# A helical minibinder against a GreA/GreB domain protein

The target was a transcription elongation factor GreA/GreB C-terminal domain-containing protein from Mycobacterium asiaticum.

Target sequence: MTAAQRVPAQTEVAEPGTVLTVRYDRSGRTETFMLGGYGACDTDRKLYPLRSPIGRAIVGARPGDQRQVVLSGSEPIPVTLIDVDVGGR

Starting binder, 91 residues: SSDDFEFLYDEDNNKIIVIIDGKLEELSEEDKKELQEELQEQIEIYEELLKKNKSKAVRKKIRKDLRNFLKDFIKFIKIIIEELKAAKKKQ

Predicted structure:
């Protein structure tokens, strides 16, 4: 019997057009938003651009990954990607 | 009414003026500049969409989407400020 827990059954990655739920690890606050590309604004859903501090931190992440939101003059802010929803499928 | 942020949209010139004025002492000047540049890039995208679309209904929706984006971006800034304050209190 082999333990197969290294990769979750889901393989979704934070990409433009996906809906992400992140946790700010210090406070435990969560936020759900769509990771946006330019011109992707056809929804009532909260959207952050790819080049925003949160977008730069979270792109390419998988659920469970911890990333750091970096502003050039401030300490990094740890966030954890909780969920990726590719939506319109 | 938040007293930390103000948004003005000049429909005649398709220009948006954003004032980020809240508890800015937690944000360095580099952070403020970085956030302003990101806002400006996004605003330019919406301005190009307005320039390309002539329908009143489509233009009204584009402006609504921009307003919602700005509100959400301000919420993000407020969250960041709270996270930075929490880190300082541990000192």
């Amino acid at each position: 019997m082999t333990a197969a827990q290294r990769v979750p059954a889901q393989t979704e990655v934070a990409e433009p057009g996906t809906v992400l739920t992140v946790r700010y690890d210090r406070s435990g606050r969560t936020e759900t938003f769509m990771l946006g590309g330019y011109g992707a604004c056809d929804t009532d859903r909260k959207l952050y651009p790819l080049r925003s501090p949160i977008g730069r931190a979270i792109v390419g992440a998988r659920p469970g990954d911890q990333r750091q939101v970096v502003l050039s003059g401030s300490e990094p802010i740890p966030v954890t990607l909780i969920d990726v929803d590719v939506g319109g499928r | 009414s938040s007293d930390d942020f103000e948004f003005l949209y000049d429909e005649d010139n398709n220009k948006i003026i954003v004032i980020i004025d809240g508890k800015l002492e937690e944000l360095s000047e580099e952070d403020k500049k970085e956030l302003q540049e990101e806002l400006q890039e996004q605003i330019e995208i919406y301005e190009e969409l307005l320039k390309k679309n002539k329908s009143k209904a489509v233009r009204k929706k584009i402006r609504k989407d921009l307003r919602n984006f700005l509100k959400d971006f301000i919420k993000f800034i407020k969250i960041i400020i709270e996270e930075l304050k929490a880190a300082k209190k541990k000192q």

The site on the target took in helical P53 and I54, strand residues including Y24 and I77, and loops around R26, Y38, K46 to S52, and V70 to E75. All structures and binding effects described here were computed, not measured.

The starting binder had no reliable pose on the target. Each trial was compared with the reference, the best design up to that point, and substitutions always refer to the binder.

## 1. Positions 45 and 83

I to V at position 45, in the first helix, with E to Y at position 83, in the second, ranked worse. One side chain shrank and the other traded its charge for a ring, but neither design docked reliably, so contacts offered no explanation.

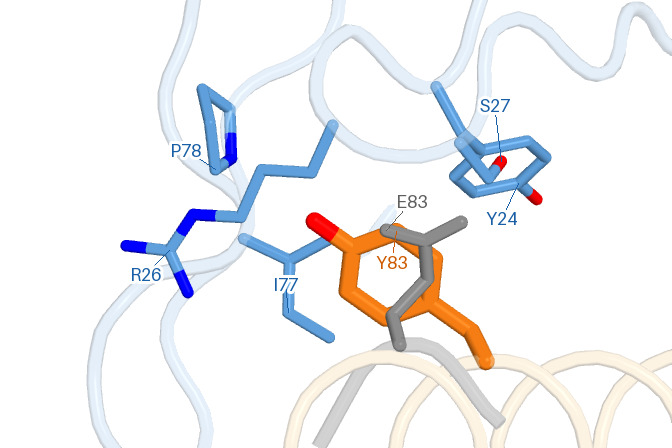
E to Y at position 83 near target Y24, R26, S27 and I77, with the old side chain gray, the new one orange and target residues blue. Only one of the repeated predictions is pictured each time, with dashes for its possible hydrogen bonds; the description keeps to bonds found in a majority of the models.

## 2. Position 83

With E to Y at position 83 alone, predicted affinity decreased. The pose remained uncertain, but tyrosine was evidently unfavorable in the starting design even without the valine.

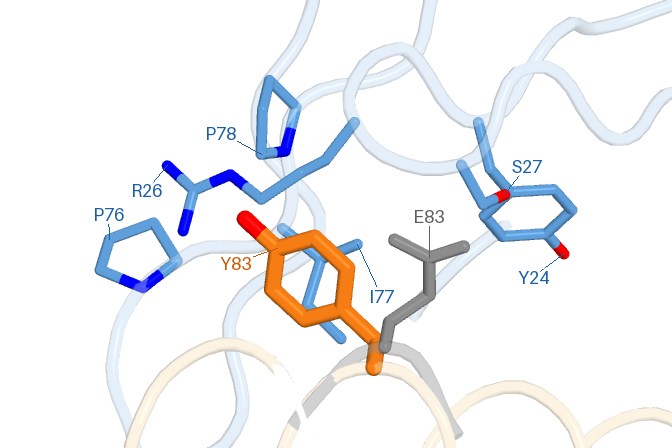
E to Y at position 83, with target Y24, R26, S27 and P76 to P78.

## 3. Positions 79 and 80

I to D at position 79 and I to L at position 80 gave a design expected to be a weaker binder. Aspartate put a charge on a hydrophobic stretch of the second helix, though without a settled pose neither substitution could be blamed.

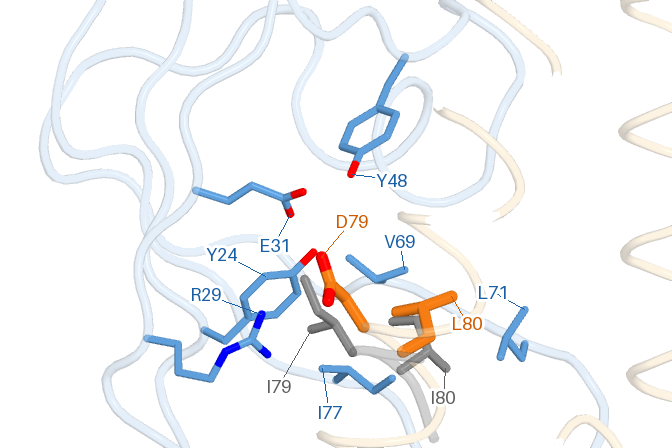
I to D at position 79 and I to L at position 80, with target Y24, R29, L71 and I77.

## 4. Position 35

L to D at position 35 was inferior by the score. The first helix exchanged a nonpolar side chain for a short acid, and there was still no dependable interface to interpret. The starting design remained the reference.

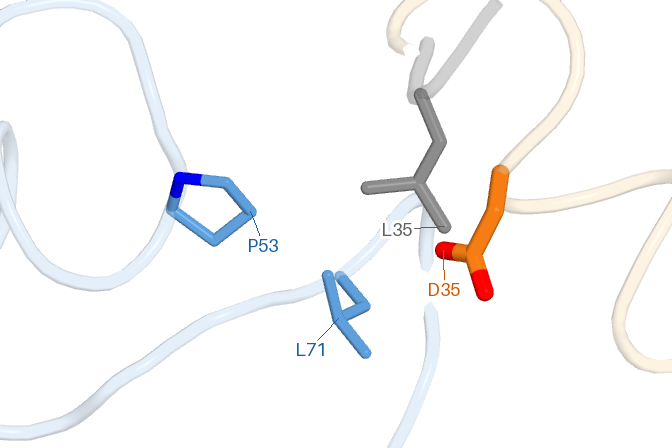
L to D at position 35, with target P53 and L71.

## 5. Position 31

D to T at position 31 ranked far better and became the reference. A well-defined pose appeared. In the first helix, T31 lay against target L71 and hydrogen bonded to target S74 and the backbone of S72, including a link between the two main chains.

Threonine offers a methyl group beside a hydroxyl. That combination plausibly suited a loop presenting leucine next to serines better than a charged aspartate did.

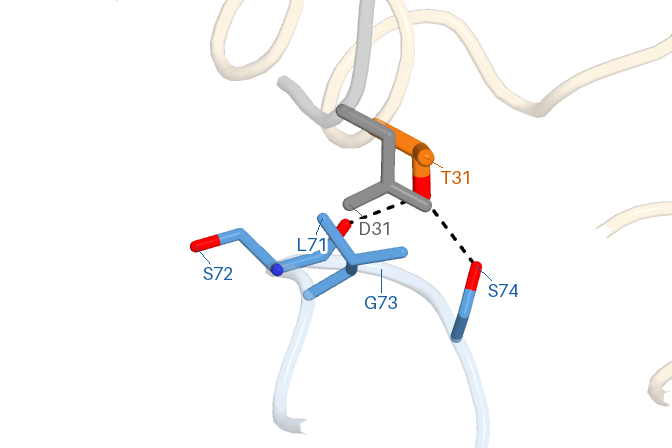
D to T at position 31, with target L71, S72, G73 and S74.

## 6. Positions 34 and 83

E to L at position 34 with E to N at position 83 was predicted to bind much more weakly, and the pose became unreliable. Binder E34 had formed a salt bridge with target R56, touched L71 and hydrogen bonded to S72. Binder E83 had rested on target Y24 and I77 and hydrogen bonded to S27. Leucine has no polar side-chain atoms and asparagine has less reach, so either could have contributed.

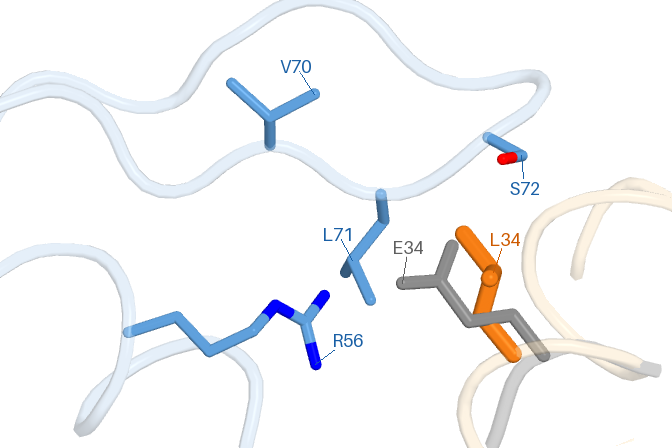
E to L at position 34, laid onto the earlier design's pose, with target R56, L71 and S72.

## 7. Positions 42 and 46

Predicted affinity increased with Q to E at position 42 and Y to F at position 46, and both were carried forward. Binder E42 leaned on target P49 as the glutamine had. F46 grazed target Y38, whereas the tyrosine had made no lasting contact. These small differences in the first helix did not clearly account for the gain.

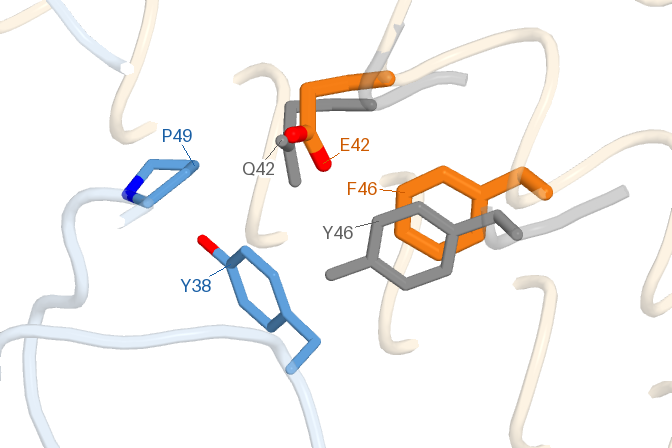
Q to E at position 42 and Y to F at position 46, with target Y38 and P49.

## 8. Positions 35 and 42

L to H at position 35 with E to F at position 42 ranked far worse and left no trustworthy pose. Binder L35 had nestled against target L71, and E42 against target P49. A polar ring may have spoiled the leucine pairing, or phenylalanine may have crowded the proline.

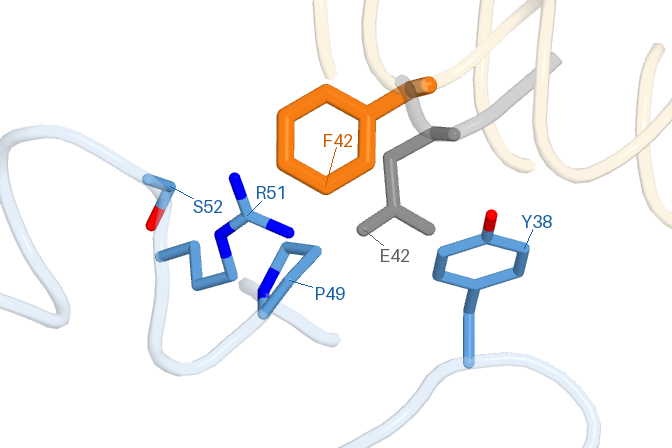
E to F at position 42, with target Y38, P49, R51 and S52.

## 9. Positions 35 and 72

The design with L to Y at position 35 and D to I at position 72 was expected to be a much weaker binder. It no longer docked convincingly. Binder D72, in the second helix, had touched target K46 and hydrogen bonded to the backbone of L47, which an isoleucine side chain cannot do. Tyrosine may also have been too bulky beside target L71.

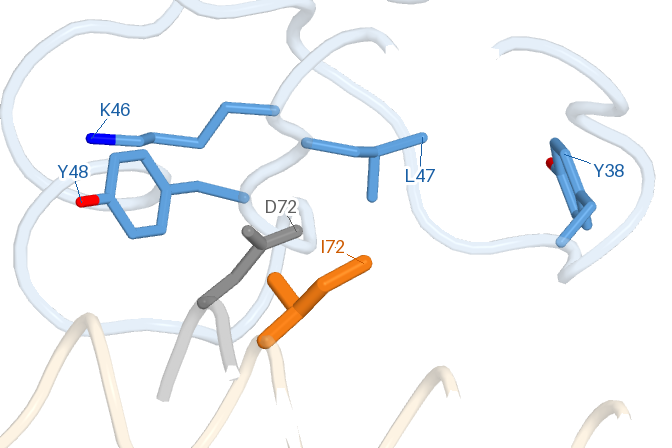
D to I at position 72, with target Y38, K46, L47 and Y48.

## 10. Positions 76 and 83

F to Y at position 76 with E to K at position 83 sharply decreased predicted affinity, and the pose was lost. Binder F76 had sat against target Y48, P53 and I54, a largely nonpolar patch where an added hydroxyl could be costly to bury. Lysine meanwhile reversed the charge at position 83, near target R26 and R29. The two effects could not be separated.

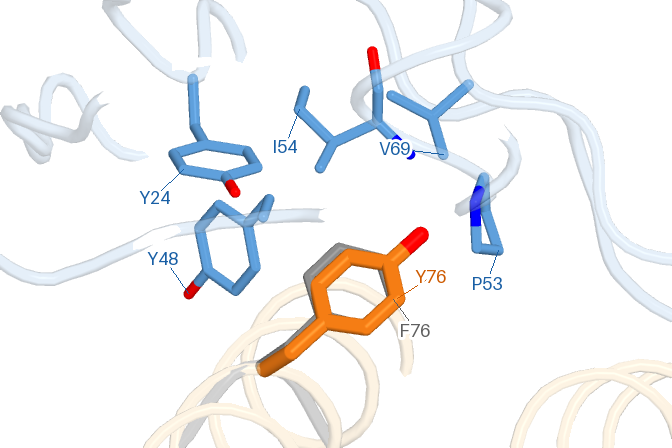
F to Y at position 76, laid onto the earlier design's pose, with target Y48, P53 and I54.

## 11. Positions 42 and 83

E to R at position 42 with E to I at position 83 was far inferior by the score, again without a credible pose. Arginine may have been repelled by target R51, close to the P49 that binder E42 had touched. Isoleucine gave up the hydrogen bond to target S27, although its share of the loss was unknown.

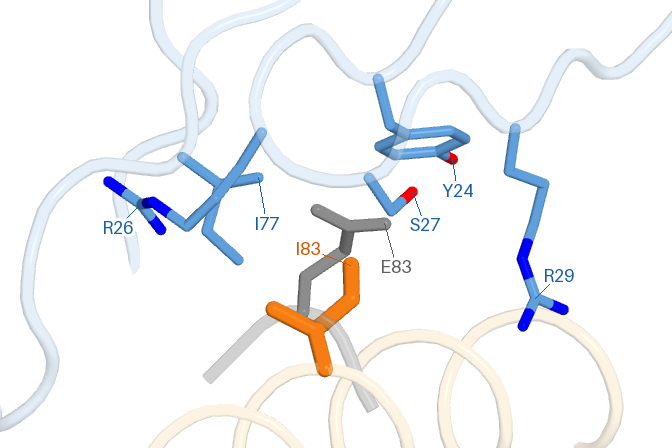
E to I at position 83, laid onto the earlier design's pose, with target Y24, R26, S27 and I77.

## 12. Positions 46 and 72

F to L at position 46 with D to T at position 72 was predicted to bind more weakly. Binder L46 met target Y38 more fully, and binder E42 and D65 gained hydrogen bonds to target Y38 and the G39 backbone, respectively. T72, however, lay against target Y48, giving up both K46 and the bond to the L47 backbone. That loss may have outweighed the gains.

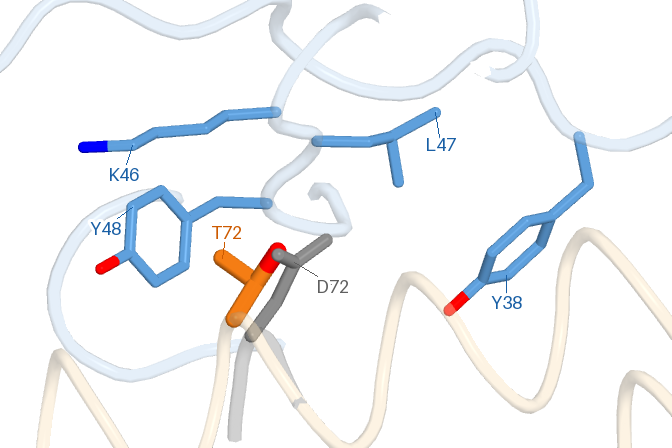
D to T at position 72, with target Y38, K46, L47 and Y48.

## 13. Positions 38 and 72

E to Y at position 38 with D to N at position 72 ranked better and became the reference. Binder E38 had touched target P53 and paired with R56. The tyrosine gave up that salt bridge but spread across target R51, S52 and P53, probably benefiting from its broad ring. N72 preserved the aspartate's contacts with target K46 and L47.

Elsewhere, binder E42 gained a salt bridge to target R51 and E83 a hydrogen bond to the R26 backbone. Binder K75 now lay near target K46, a like charge.

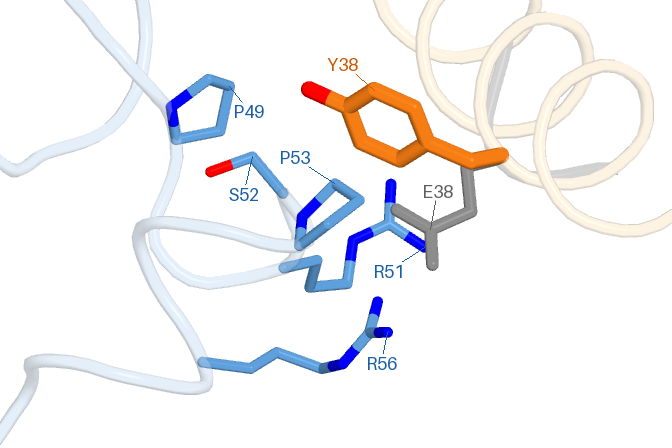
E to Y at position 38, with target R51, S52, P53 and R56.

## 14. Positions 38 and 84

Predicted affinity fell with Y to F at position 38 and L to I at position 84. Binder F38 kept the ring's contacts and added target P49. In the second helix, L84 had covered target S74 and I77, but I84 only brushed S74. Binder N72 also lost its bond to the target L47 backbone. Poorer packing by the β-branched isoleucine was a plausible cause, though the missing hydroxyl could also have mattered.

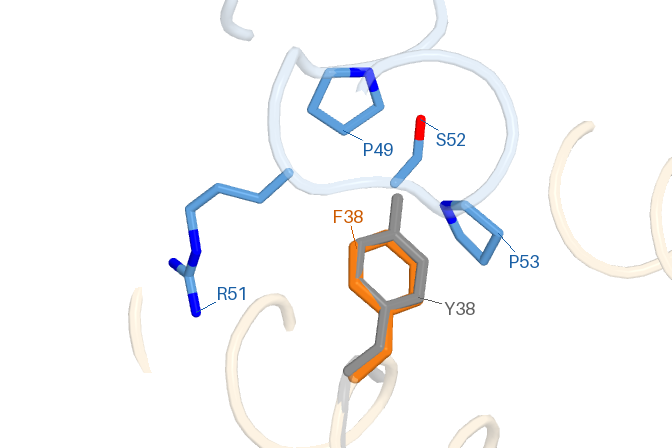
Y to F at position 38, with target P49, R51, S52 and P53.

## 15. Positions 30 and 46

E to D at position 30 with F to Y at position 46 ranked about the same and was not kept. The shorter D30 retained target S72 but lost G73. Binder F46 had by now settled against target Y38, which the tyrosine only skimmed, while binder F69 gained contact with target P49. These shifts were apparently minor or offsetting.

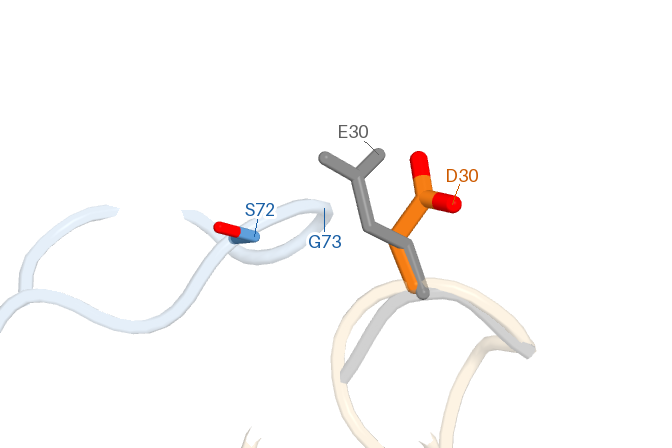
E to D at position 30, with target S72 and G73.

## 16. Positions 83 and 91

E to L at position 83 with Q to R at position 91 left predicted affinity essentially unchanged, and the reference stood. Binder L83 kept target Y24 but lost I77 and the hydrogen bonds to R26 and S27. Binder A86 left target R26, and F69 gained P49. At the binder's tail, R91 was as marginal against target E75 as the glutamine had been.

The polar bonds of E83 thus seemed dispensable here, which cautioned against blaming their loss for earlier declines.

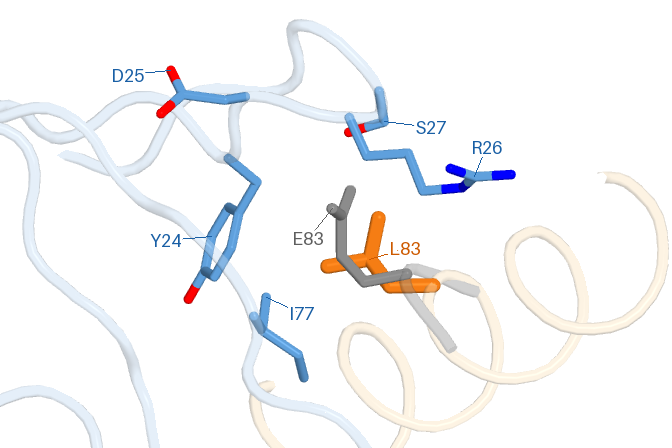
E to L at position 83, with target Y24, R26, S27 and I77.

## 17. Positions 34 and 75

E to D at position 34 with K to D at position 75 was predicted to bind more tightly and was kept. Binder D34 lost target R56 and L71 but still hydrogen bonded to the side chain and backbone of S72. Binder S28 lost its bond to the target G73 backbone. In the second helix, D75 replaced a like-charge encounter with a salt bridge to target K46. This reversal was the likelier source of the gain, although it was not tested alone.

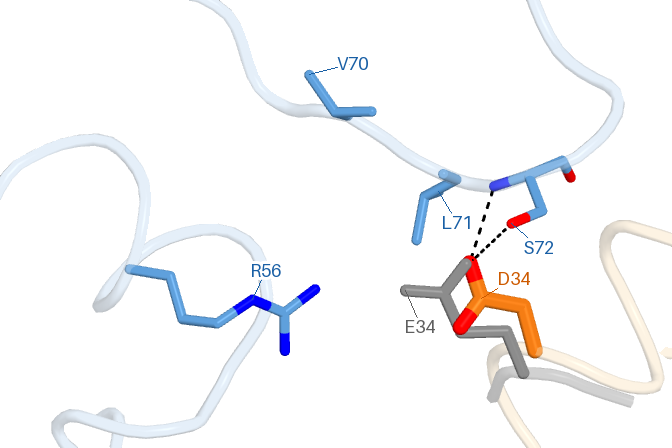
E to D at position 34, with target R56, L71 and S72.

## The final design and what the target favors

The design from trial 17 was the best overall and ranked far better than the start, with a confidently predicted interface. It carried T31, D34, Y38, E42, F46, N72 and D75.

Final sequence: SSDDFEFLYDEDNNKIIVIIDGKLEELSEETKKDLQEYLQEEIEIFEELLKKNKSKAVRKKIRKDLRNFLKNFIDFIKIIIEELKAAKKKQ

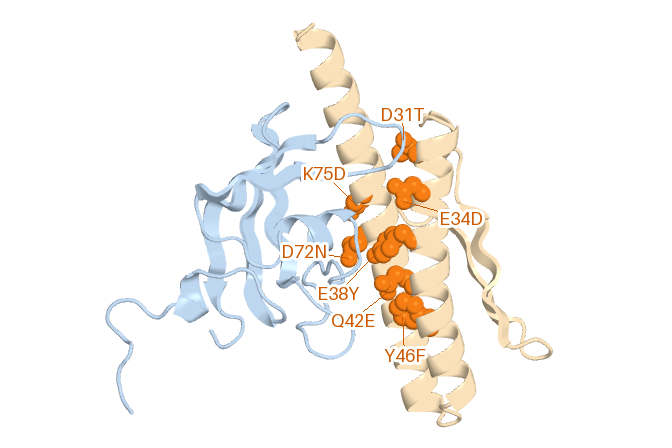
The final complex, with the target pale blue, the binder pale orange and side chains differing from the start as orange spheres.

On the binder's first helix, the predictions favored threonine at position 31 against the target's L71 to S74 loop, the only gain traced to a single substitution. The preferred design also had an acid at 34 for target S72, leucine at 35 for L71, tyrosine at 38 over P53, and glutamate at 42 beside P49 and R51.

On the second helix, they favored aspartate or asparagine at 72 for the target L47 backbone and an acid at 75 facing K46. Binder F76 covered the target's Y48, P53 and I54 patch, while I79, I80 and L84 extended the packing toward target Y24, L71 and I77. Position 83 accepted glutamate or leucine.

Features to avoid, mostly inferred from paired substitutions, were positive charge at 42 or 75, a bulky ring at 42, acidic or aromatic residues at 35, a hydroxyl at 76, and β-branching at 72 or 84.